Designing a nanobody against an actinomycete carrier domain-containing protein

Target, a carrier domain-containing protein from Actinomycetes: MWDESFGELLRKHLPLLESGDELTPDLSLRDFGLDSMGMVSLLSSLEDMYGVRFVDDALNDDNFATPETLWNALAAMR

Starting nanobody, numbered sequentially along the chain: QVQLVESGGGLVQPGGSLRLSCAASRSISSFDGMGWYRQAPGKERESVASHVRGSMIIYADSVKGRFTISRDNAKNTVYLQMNSLKPEDTAVYYCTTYESRTSEYSWGQGTQVTVSS

Predicted complex (target, then binder):
């Protein structure tokens, strides 16, 4: 379970997710509008918000697939 | 305040190759993301190939195996080698950067690629 700040930030990077829609743990980030440059922006924002740095092995497609996988990757670095 | 100048577009027959270049007005090693987008007439702009943090490369599924992104930090230039071109690759190709320090995207003016017999 992620905190509200994570959810709010993630929504800002998902232009195809409407304000009434649920941010589910298995939601495909790419299908809801996260592209390559959006991913860089999201990555940078998470680093600033949580005081972490994504290193090479944390930068992969699997970690950025869904809200749950991204949150778990972030939590593992805290 | 980065200026991005694309070059290398043109008309090519199906199966042909082109190499696009994007020269940046300052060091490209400082960008968190750098890559290529394209927009065909009547379609939304889409990501083609990107460097993320200099270590991760992402390709659109439609171009995997045919396109290769690369960069030369000494020349402040990023490249897109396009092989086995198809008519559906016809689009304006844009060089794009993202800088996390300023949260800013920068875009070039674009270069036209036309694949037609």
């Amino acid at each position: 379970m992620w905190d509200e700040s994570f959810g709010e930030l993630l929504r800002k990077h998902l232009p195809l997710l409407e304000s009434g829609d649920e941010l589910t743990p298995d939601l495909s980030l790419r299908d809801f509008g996260l592209d390559s440059m959006g991913m860089v922006s999201l990555l940078s924002s998470l680093e600033d918000m949580y005081g972490v740095r994504f290193v090479d092995d944390a930068l992969n497609d699997d970690n950025f697939a869904t809200p749950e996988t991204l949150w778990n990757a972030l939590a593992a670095m805290r | 305040q980065v200026q991005l100048v694309e070059s290398g577009g043109g008309l090519v027959q199906p199966g042909g190759s082109l190499r696009l270049s994007c020269a940046a007005s300052r060091s490209i090693s400082s960008f968190d993301g750098m890559g290529w987008y394209r927009q065909a007439p009547g379609k939304e702009r889409e990501s083609v190939a990107s460097h993320v943090r200099g270590s991760m490369i992402i390709y659109a599924d439609s171009v995997k195996g045919r396109f290769t992104i690369s960069r030369d930090n000494a020349k402040n230039t990023v490249y897109l080698q396009m092989n086995s071109l198809k008519p559906e690759d016809t689009a304006v190709y844009y060089c794009t950067t993202y800088e996390s320090r300023t949260s800013e995207y920068s875009w070039g003016q674009g270069t036209q690629v036309t694949v037609s017999s």

All structures and binding effects described here are computed, not measured.

1. Problem: Are G33L and Y98I predicted to strengthen the starting binder's hold on the target? Solution: Yes, predicted binding strengthens. In CDR1, Gly33 only grazes the target, whereas leucine packs against its Ser36, Met37 and Val40. In CDR3, Ile98 keeps the tyrosine's contact with target Val40 and trades Ser41 for Met37. Aliphatic side chains plausibly suit this greasy helical patch, though neither change is tested alone. This mutant becomes the working design, the basis for comparison until something improves on it.

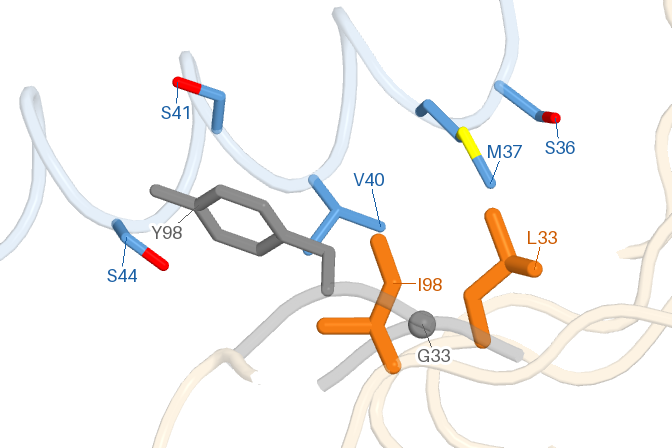
G33L and Y98I near target Ser36, Met37 and Val40, with old side chains gray, new ones orange and target residues blue. These views use one predicted model apiece and draw its polar contacts as dashes; some don't hold up in repeat predictions, and the text doesn't count them.

2. Problem: With L33G, I98Y and Y105R, is predicted binding stronger or weaker? Solution: Weaker. Restoring glycine and tyrosine gives up the packing just gained, while Arg105 in CDR3 lies against target Met37 as the tyrosine did. The reversions probably explain the loss, and the working design stands.

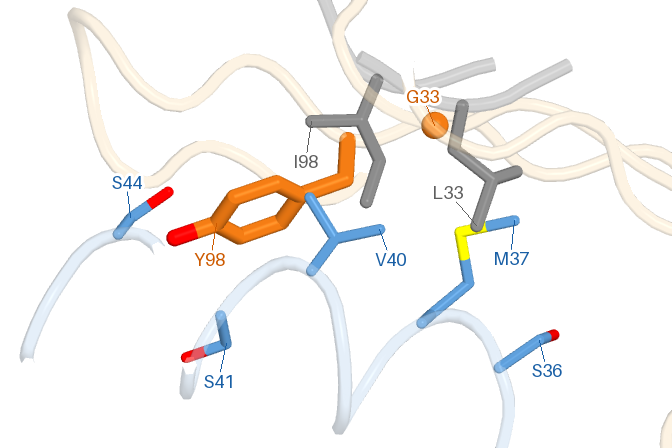
L33G and I98Y near target Ser36, Met37, Val40 and Ser41.

3. Problem: Do D32N, M56W and I57P strengthen predicted binding? Solution: Yes, they do. In CDR2, Trp56 keeps methionine's contacts with target Met39, Leu59, Asn60 and Asp61, reaches Phe64 and hydrogen-bonds to that Asp61. Asn32 in CDR1 still rests on target Val40, and position 57 still hardly touches the target. The broad indole ring is the likeliest contributor, and all three changes enter the working design.

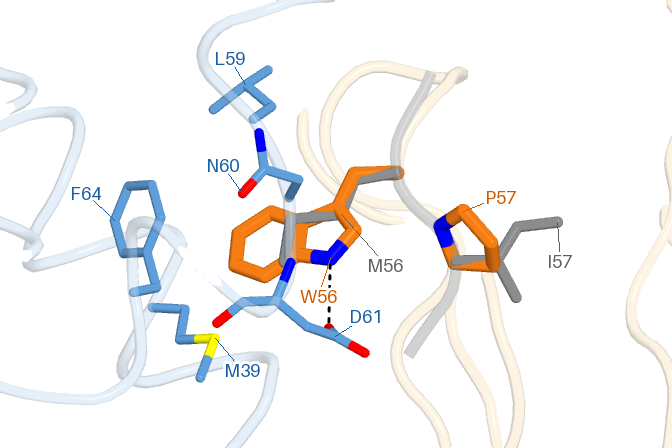
M56W and I57P beside target Met39, Leu59, Asn60, Asp61 and Phe64.

4. Problem: In which direction do L33A and Y105G push predicted binding? Solution: Downward. Ala33 only brushes target Val40, and Gly105 loses the tyrosine's contact with target Met37. The binder's framework Tyr37 also loses its hydrogen bonds to target Asp35, Ser36 and the Met37 backbone. Either truncation could be responsible, and neither is kept here.

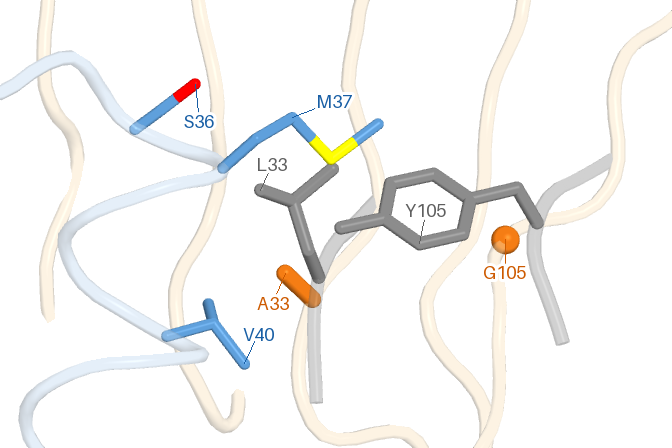
L33A and Y105G near target Ser36, Met37 and Val40.

5. Problem: Is predicted binding increased, decreased or unchanged by N32Y? Solution: Decreased. Tyrosine keeps asparagine's contact with target Val40 and adds Leu43, but the binder's Leu33 comes away from target Ser36 and Met37, and its Tyr37 loses the hydrogen bond to target Asp35. The larger ring seems to gain its contact at the neighbors' expense, so Asn32 stays.

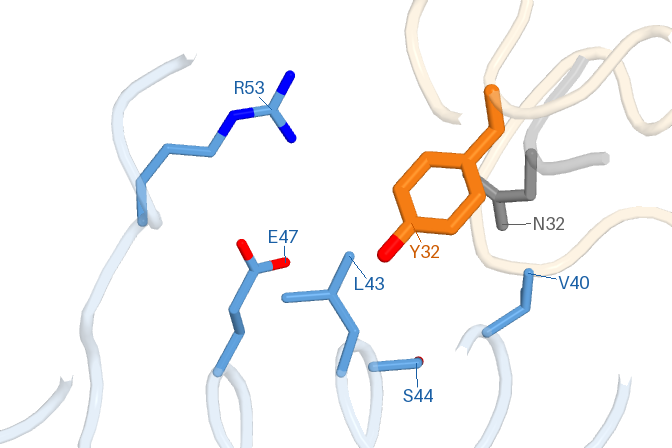
N32Y near target Val40, Leu43 and Ser44.

6. Problem: Could L33F give the binder a tighter predicted hold? Solution: No, a far looser one. The mutant yields no reliable bound structure, so its contacts cannot be read. A rigid aromatic ring may fit less comfortably against target Ser36, Met37 and Val40 than leucine, which is retained.

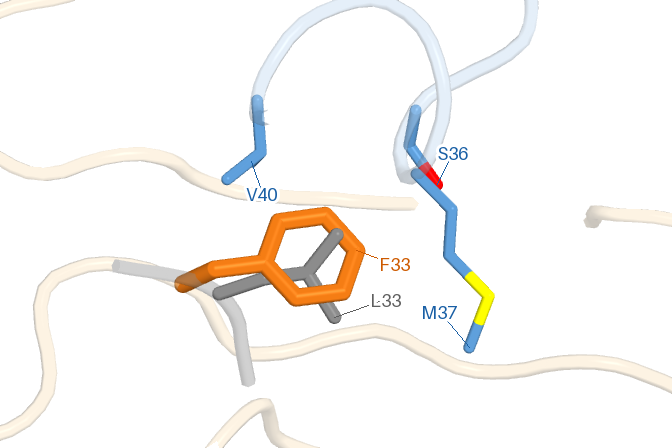
L33F overlaid on the earlier pose, beside target Ser36, Met37 and Val40.

7. Problem: Are N32D, W56M and Y105L expected to strengthen the binder's grip? Solution: No, predicted binding gets much weaker, and no dependable pose emerges. The changes replace residues lying against target Val40, the Met39 and Phe64 patch, and Met37, respectively. Losing the indole is a plausible cause, but this mutant cannot separate the three, and it is dropped.

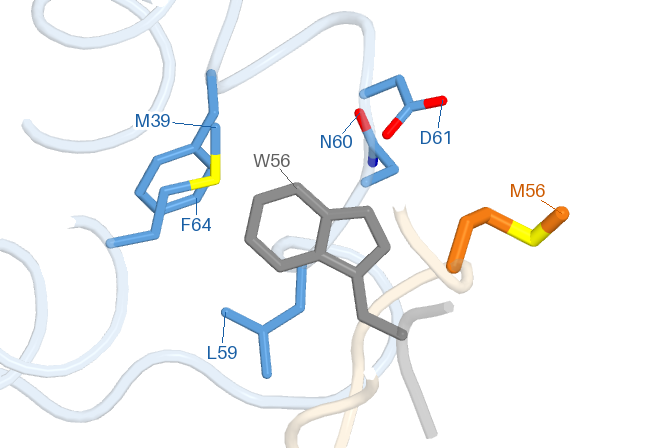
W56M superimposed on the earlier pose, near target Met39, Leu59, Asp61 and Phe64.

8. Problem: Which word fits the predicted binding of the V52R and W56Y mutant, stronger or weaker? Solution: Weaker, by a wide margin, with no trustworthy pose. Val52 in CDR2 ordinarily packs on target Val40, a nonpolar contact that a long, charged arginine may suit poorly. Tyrosine also offers less ring surface than Trp56. Both changes are discarded.

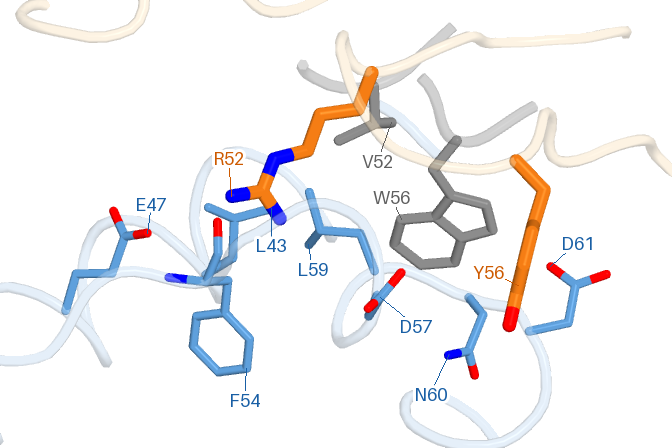
V52R and W56Y placed on the earlier pose, near target Leu43, Glu47, Leu59 and Asp61.

9. Problem: Do N32G and Y59F strengthen predicted binding to the target? Solution: No, it gets weaker. Gly32 nearly loses touch with target Val40, and binder Tyr37 loses hydrogen bonds to target Ser36 and the Met37 backbone. Phe59 in CDR2 preserves the bond to target Arg30, which comes from the binder's backbone. That makes glycine the likelier cause, though neither change is kept.

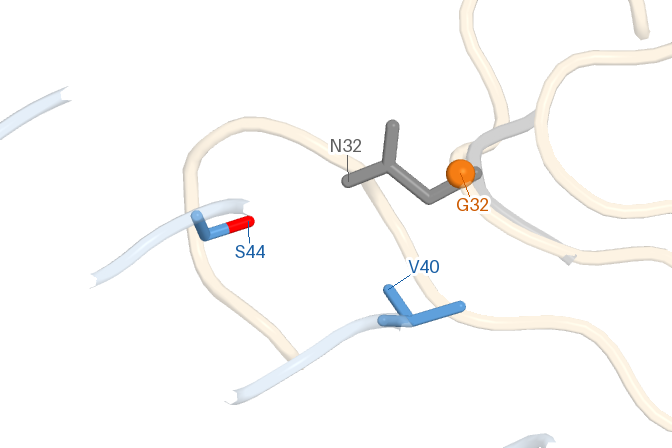
N32G near target Val40 and Ser44.

10. Problem: Which way does W56M alone move predicted binding? Solution: Sharply downward, leaving no convincing pose. Methionine cannot supply the indole's hydrogen bond to target Asp61, and it did not reach target Phe64 earlier. This isolates Trp56 as important to the working design, which keeps it. The contacts do not explain the size of the drop, since earlier designs tolerate methionine.

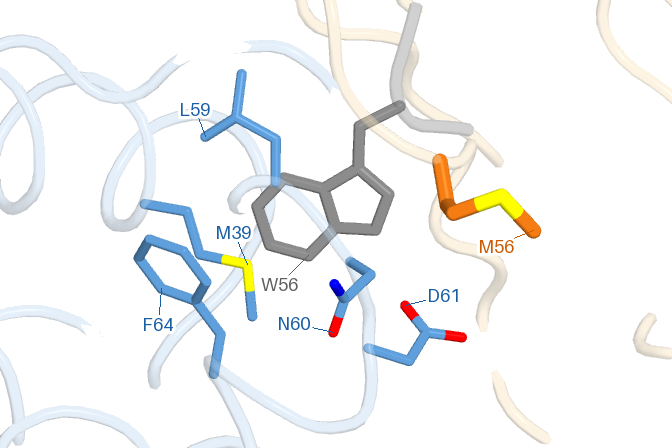
W56M laid over the earlier pose, beside target Met39, Leu59, Asn60, Asp61 and Phe64.

11. Problem: Do N32V, R53N and Y105L leave predicted binding increased, decreased or unchanged? Solution: Decreased. Val32 and Leu105 preserve the contacts with target Val40 and Met37. In CDR2, Asn53 still touches target Leu59 but loses arginine's packing on Leu43 and salt bridge to Glu47. Binder Tyr37 also loses its hydrogen bonds. These losses apparently outweigh a new salt bridge from binder Arg101 to target Asp48, and the mutant is set aside.

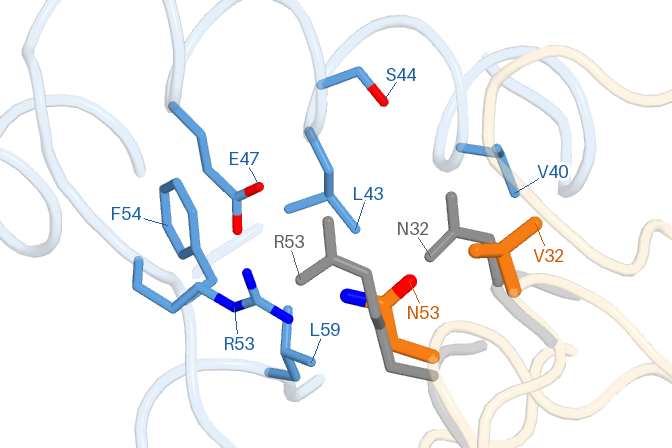
R53N and N32V near target Val40, Leu43, Glu47 and Leu59.

12. Problem: Could L33E, S50T and Y105R tighten the predicted hold? Solution: No, it becomes far looser. Glu33 hydrogen-bonds to target Ser36 but abandons leucine's packing. Thr50 in CDR2 loses serine's hydrogen bond to that same Ser36, and Arg105 only skims target Met37. A carboxylate beside a nonpolar patch is probably costly, though the blame may be shared. None carries forward.

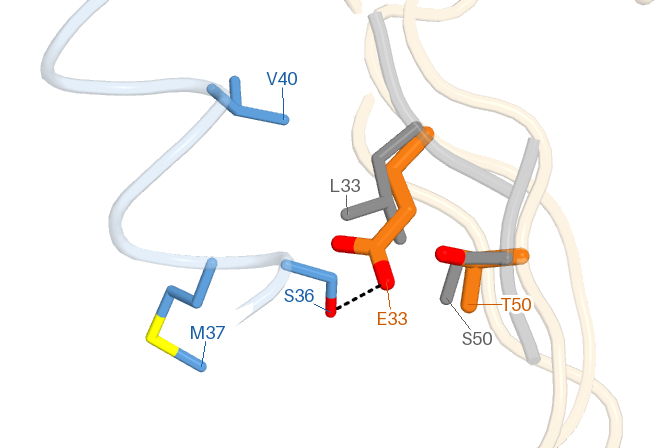
L33E and S50T beside target Ser36, Met37 and Val40.

13. Problem: Are R53I, S55R and T96D predicted to strengthen how the binder holds on? Solution: No, binding is predicted to be much weaker, and the complex cannot be modelled reliably. Isoleucine cannot form the salt bridge to target Glu47, and arginine replaces CDR2's Ser55, which hydrogen-bonds to target Asp56. Aspartate puts a charge where CDR3's Thr96 packs on target Met37. Any could matter, and all are rejected.

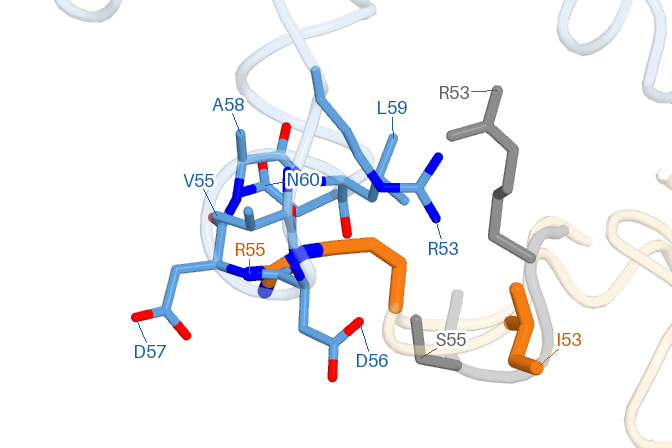
R53I and S55R overlaid on the earlier pose, near target Arg53, Asp56, Asp57 and Leu59.

14. Problem: Is predicted binding stronger or weaker with V52Y, R53E and S55L? Solution: Far weaker, again without a credible pose. Tyrosine may crowd target Val40, glutamate would face the like charge of target Glu47, and leucine cannot donate serine's hydrogen bond to target Asp56. These explanations remain inferences, and the working design is unchanged.

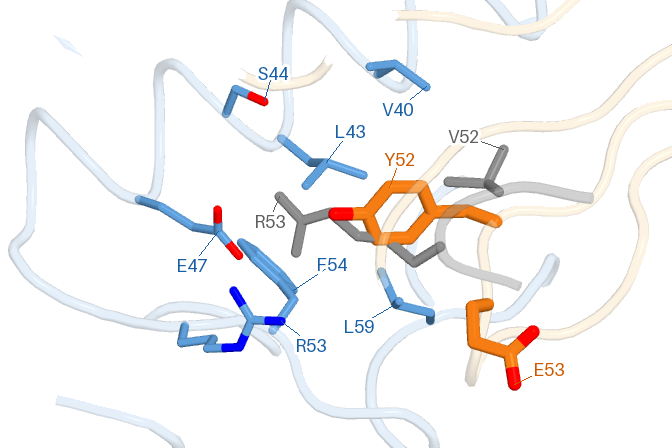
V52Y and R53E set on the earlier pose, near target Val40, Leu43, Glu47 and Arg53.

15. Problem: Do S50R, S55D and Y59W strengthen the binder's predicted binding? Solution: No, it weakens greatly, and the pose is unresolved. Arginine may be too large where Ser50 bonds to target Ser36, and Asp55 could repel target Asp56. Tryptophan adds bulk where Tyr59 binds target Arg30 through its backbone. The mutant is not kept.

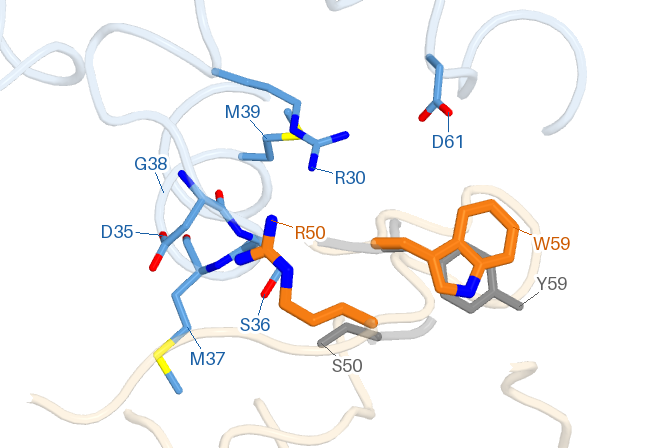
S50R and Y59W superimposed on the earlier pose, near target Arg30, Asp35 and Ser36.

16. Problem: In which direction does Y105G alone push predicted binding? Solution: Upward. Glycine gives up the tyrosine's contact with target Met37, but binder Arg101 now packs on target Ser44, hydrogen-bonds to its backbone and forms a salt bridge with Glu47. Removing the ring may let CDR3 settle closer to this acidic part of the helix. The result also points to L33A as the liability in mutant 4. Gly105 joins the working design.

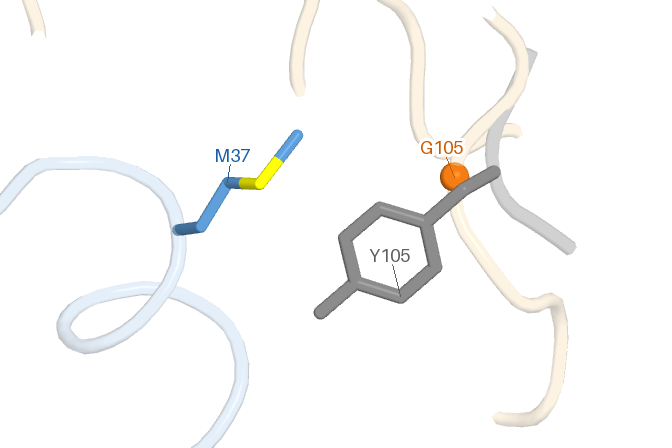
Y105G beside target Met37.

17. Problem: Is the effect of S55G and I58R on predicted binding an increase, a decrease or no change? Solution: A large decrease, with no reliable pose. Ser55 by now hardly touches target Asp56, whereas Ile58 in CDR2 packs on target Ser36 and Met39. Putting a charge at that packed position is the more likely problem, although glycine could also loosen the loop. Both are left behind.

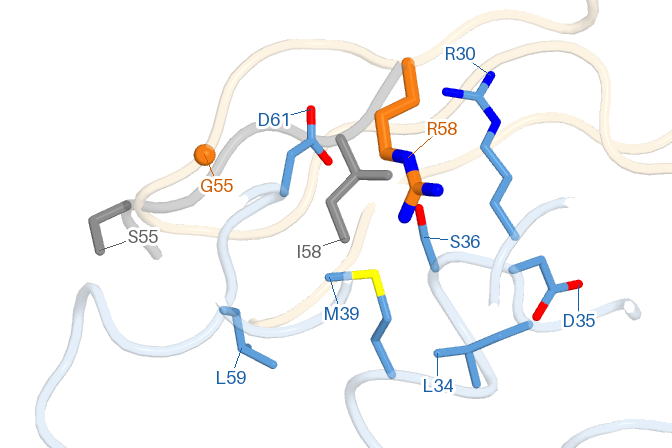
I58R and S55G near target Arg30, Ser36, Met39 and Leu59.

18. Problem: Could W56Y and R101E give a tighter predicted hold? Solution: No, a looser one. Tyr56 hydrogen-bonds to target Asn60 and Asp61 but loses tryptophan's packing on Met39 and Phe64. Glu101 gains a salt bridge with target Arg53, but gives up those with Glu47 and Asp48 and now sits near Glu47's negative charge. The new polar contacts seem insufficient compensation, so Trp56 and Arg101 remain.

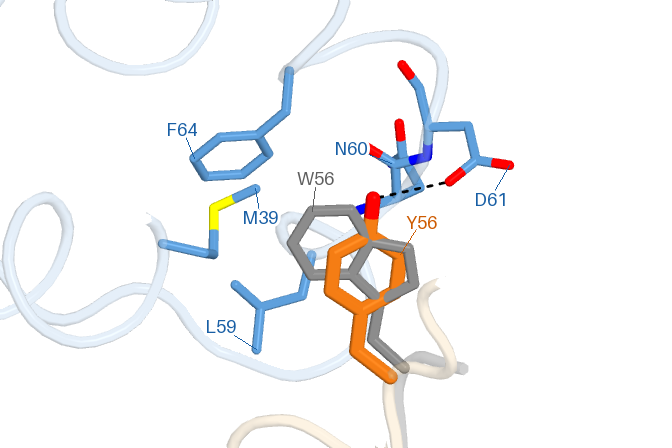
W56Y beside target Met39, Leu59, Asn60, Asp61 and Phe64.

19. Problem: Are L33F and R101Q predicted to strengthen the binder's hold? Solution: No, predicted binding gets much weaker. Phe33 touches the same target residues as leucine, but binder Tyr37 loses hydrogen bonds to target Ser36 and the Met37 backbone, and binder Ile58 leaves target Met39. Neutral Gln101 makes no lasting contact, forfeiting arginine's salt bridges. As in mutant 6, the ring may fit poorly, and the lost charge probably adds to the cost. Neither change is adopted.

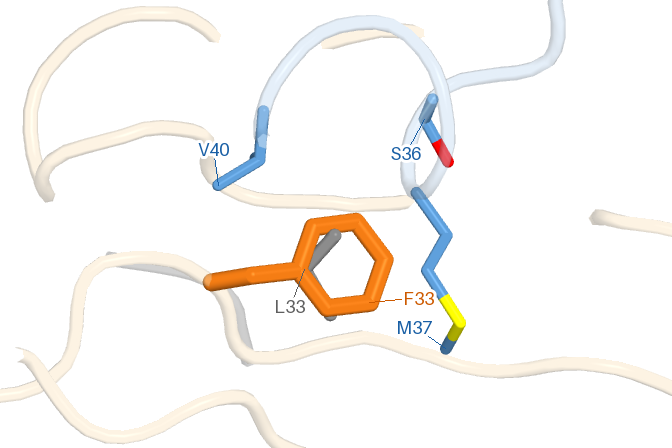
L33F beside target Ser36, Met37 and Val40.

The best design overall is mutant 16, which carries D32N, G33L, M56W, I57P, Y98I and Y105G. It is predicted to bind far better than the start, with moderate confidence in the modelled interface.

Final nanobody: QVQLVESGGGLVQPGGSLRLSCAASRSISSFNLMGWYRQAPGKERESVASHVRGSWPIYADSVKGRFTISRDNAKNTVYLQMNSLKPEDTAVYYCTTIESRTSEGSWGQGTQVTVSS

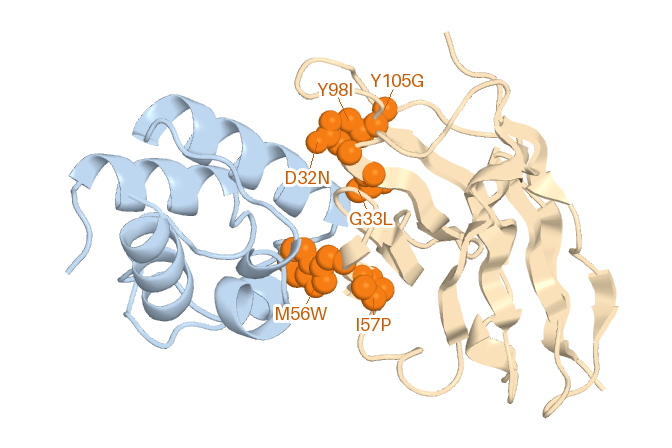
The final complex, with the target pale blue, the binder pale orange and side chains that differ from the start as orange spheres.

The predictions favor a binder that covers target Met37 and Val40 with medium-sized aliphatic side chains, chiefly Leu33 and Ile98, supported by Val52 and Thr96, with a modest residue such as asparagine at 32. Binder Ile58 lies against target Ser36 and Met39, and position 56 favors tryptophan, which spans target Met39, Leu59 and Phe64 while bonding to target Asp61. Binder Tyr37, Ser47 and Ser50 supply hydrogen bonds around target Asp35 and Ser36. Arginines at binder positions 53 and 101 complement target Glu47 and Asp48, and glycine at 105 appears to help Arg101 reach them.

The predictions disfavor shrinking or enlarging the side chains at 32 and 33 by much, and replacing Trp56. Mutants that put charges at the packed nonpolar positions or remove either arginine also fare worse, though those changes always come with others. Extra contacts appear to be a poor trade when they cost binder Tyr37 its hydrogen bonds.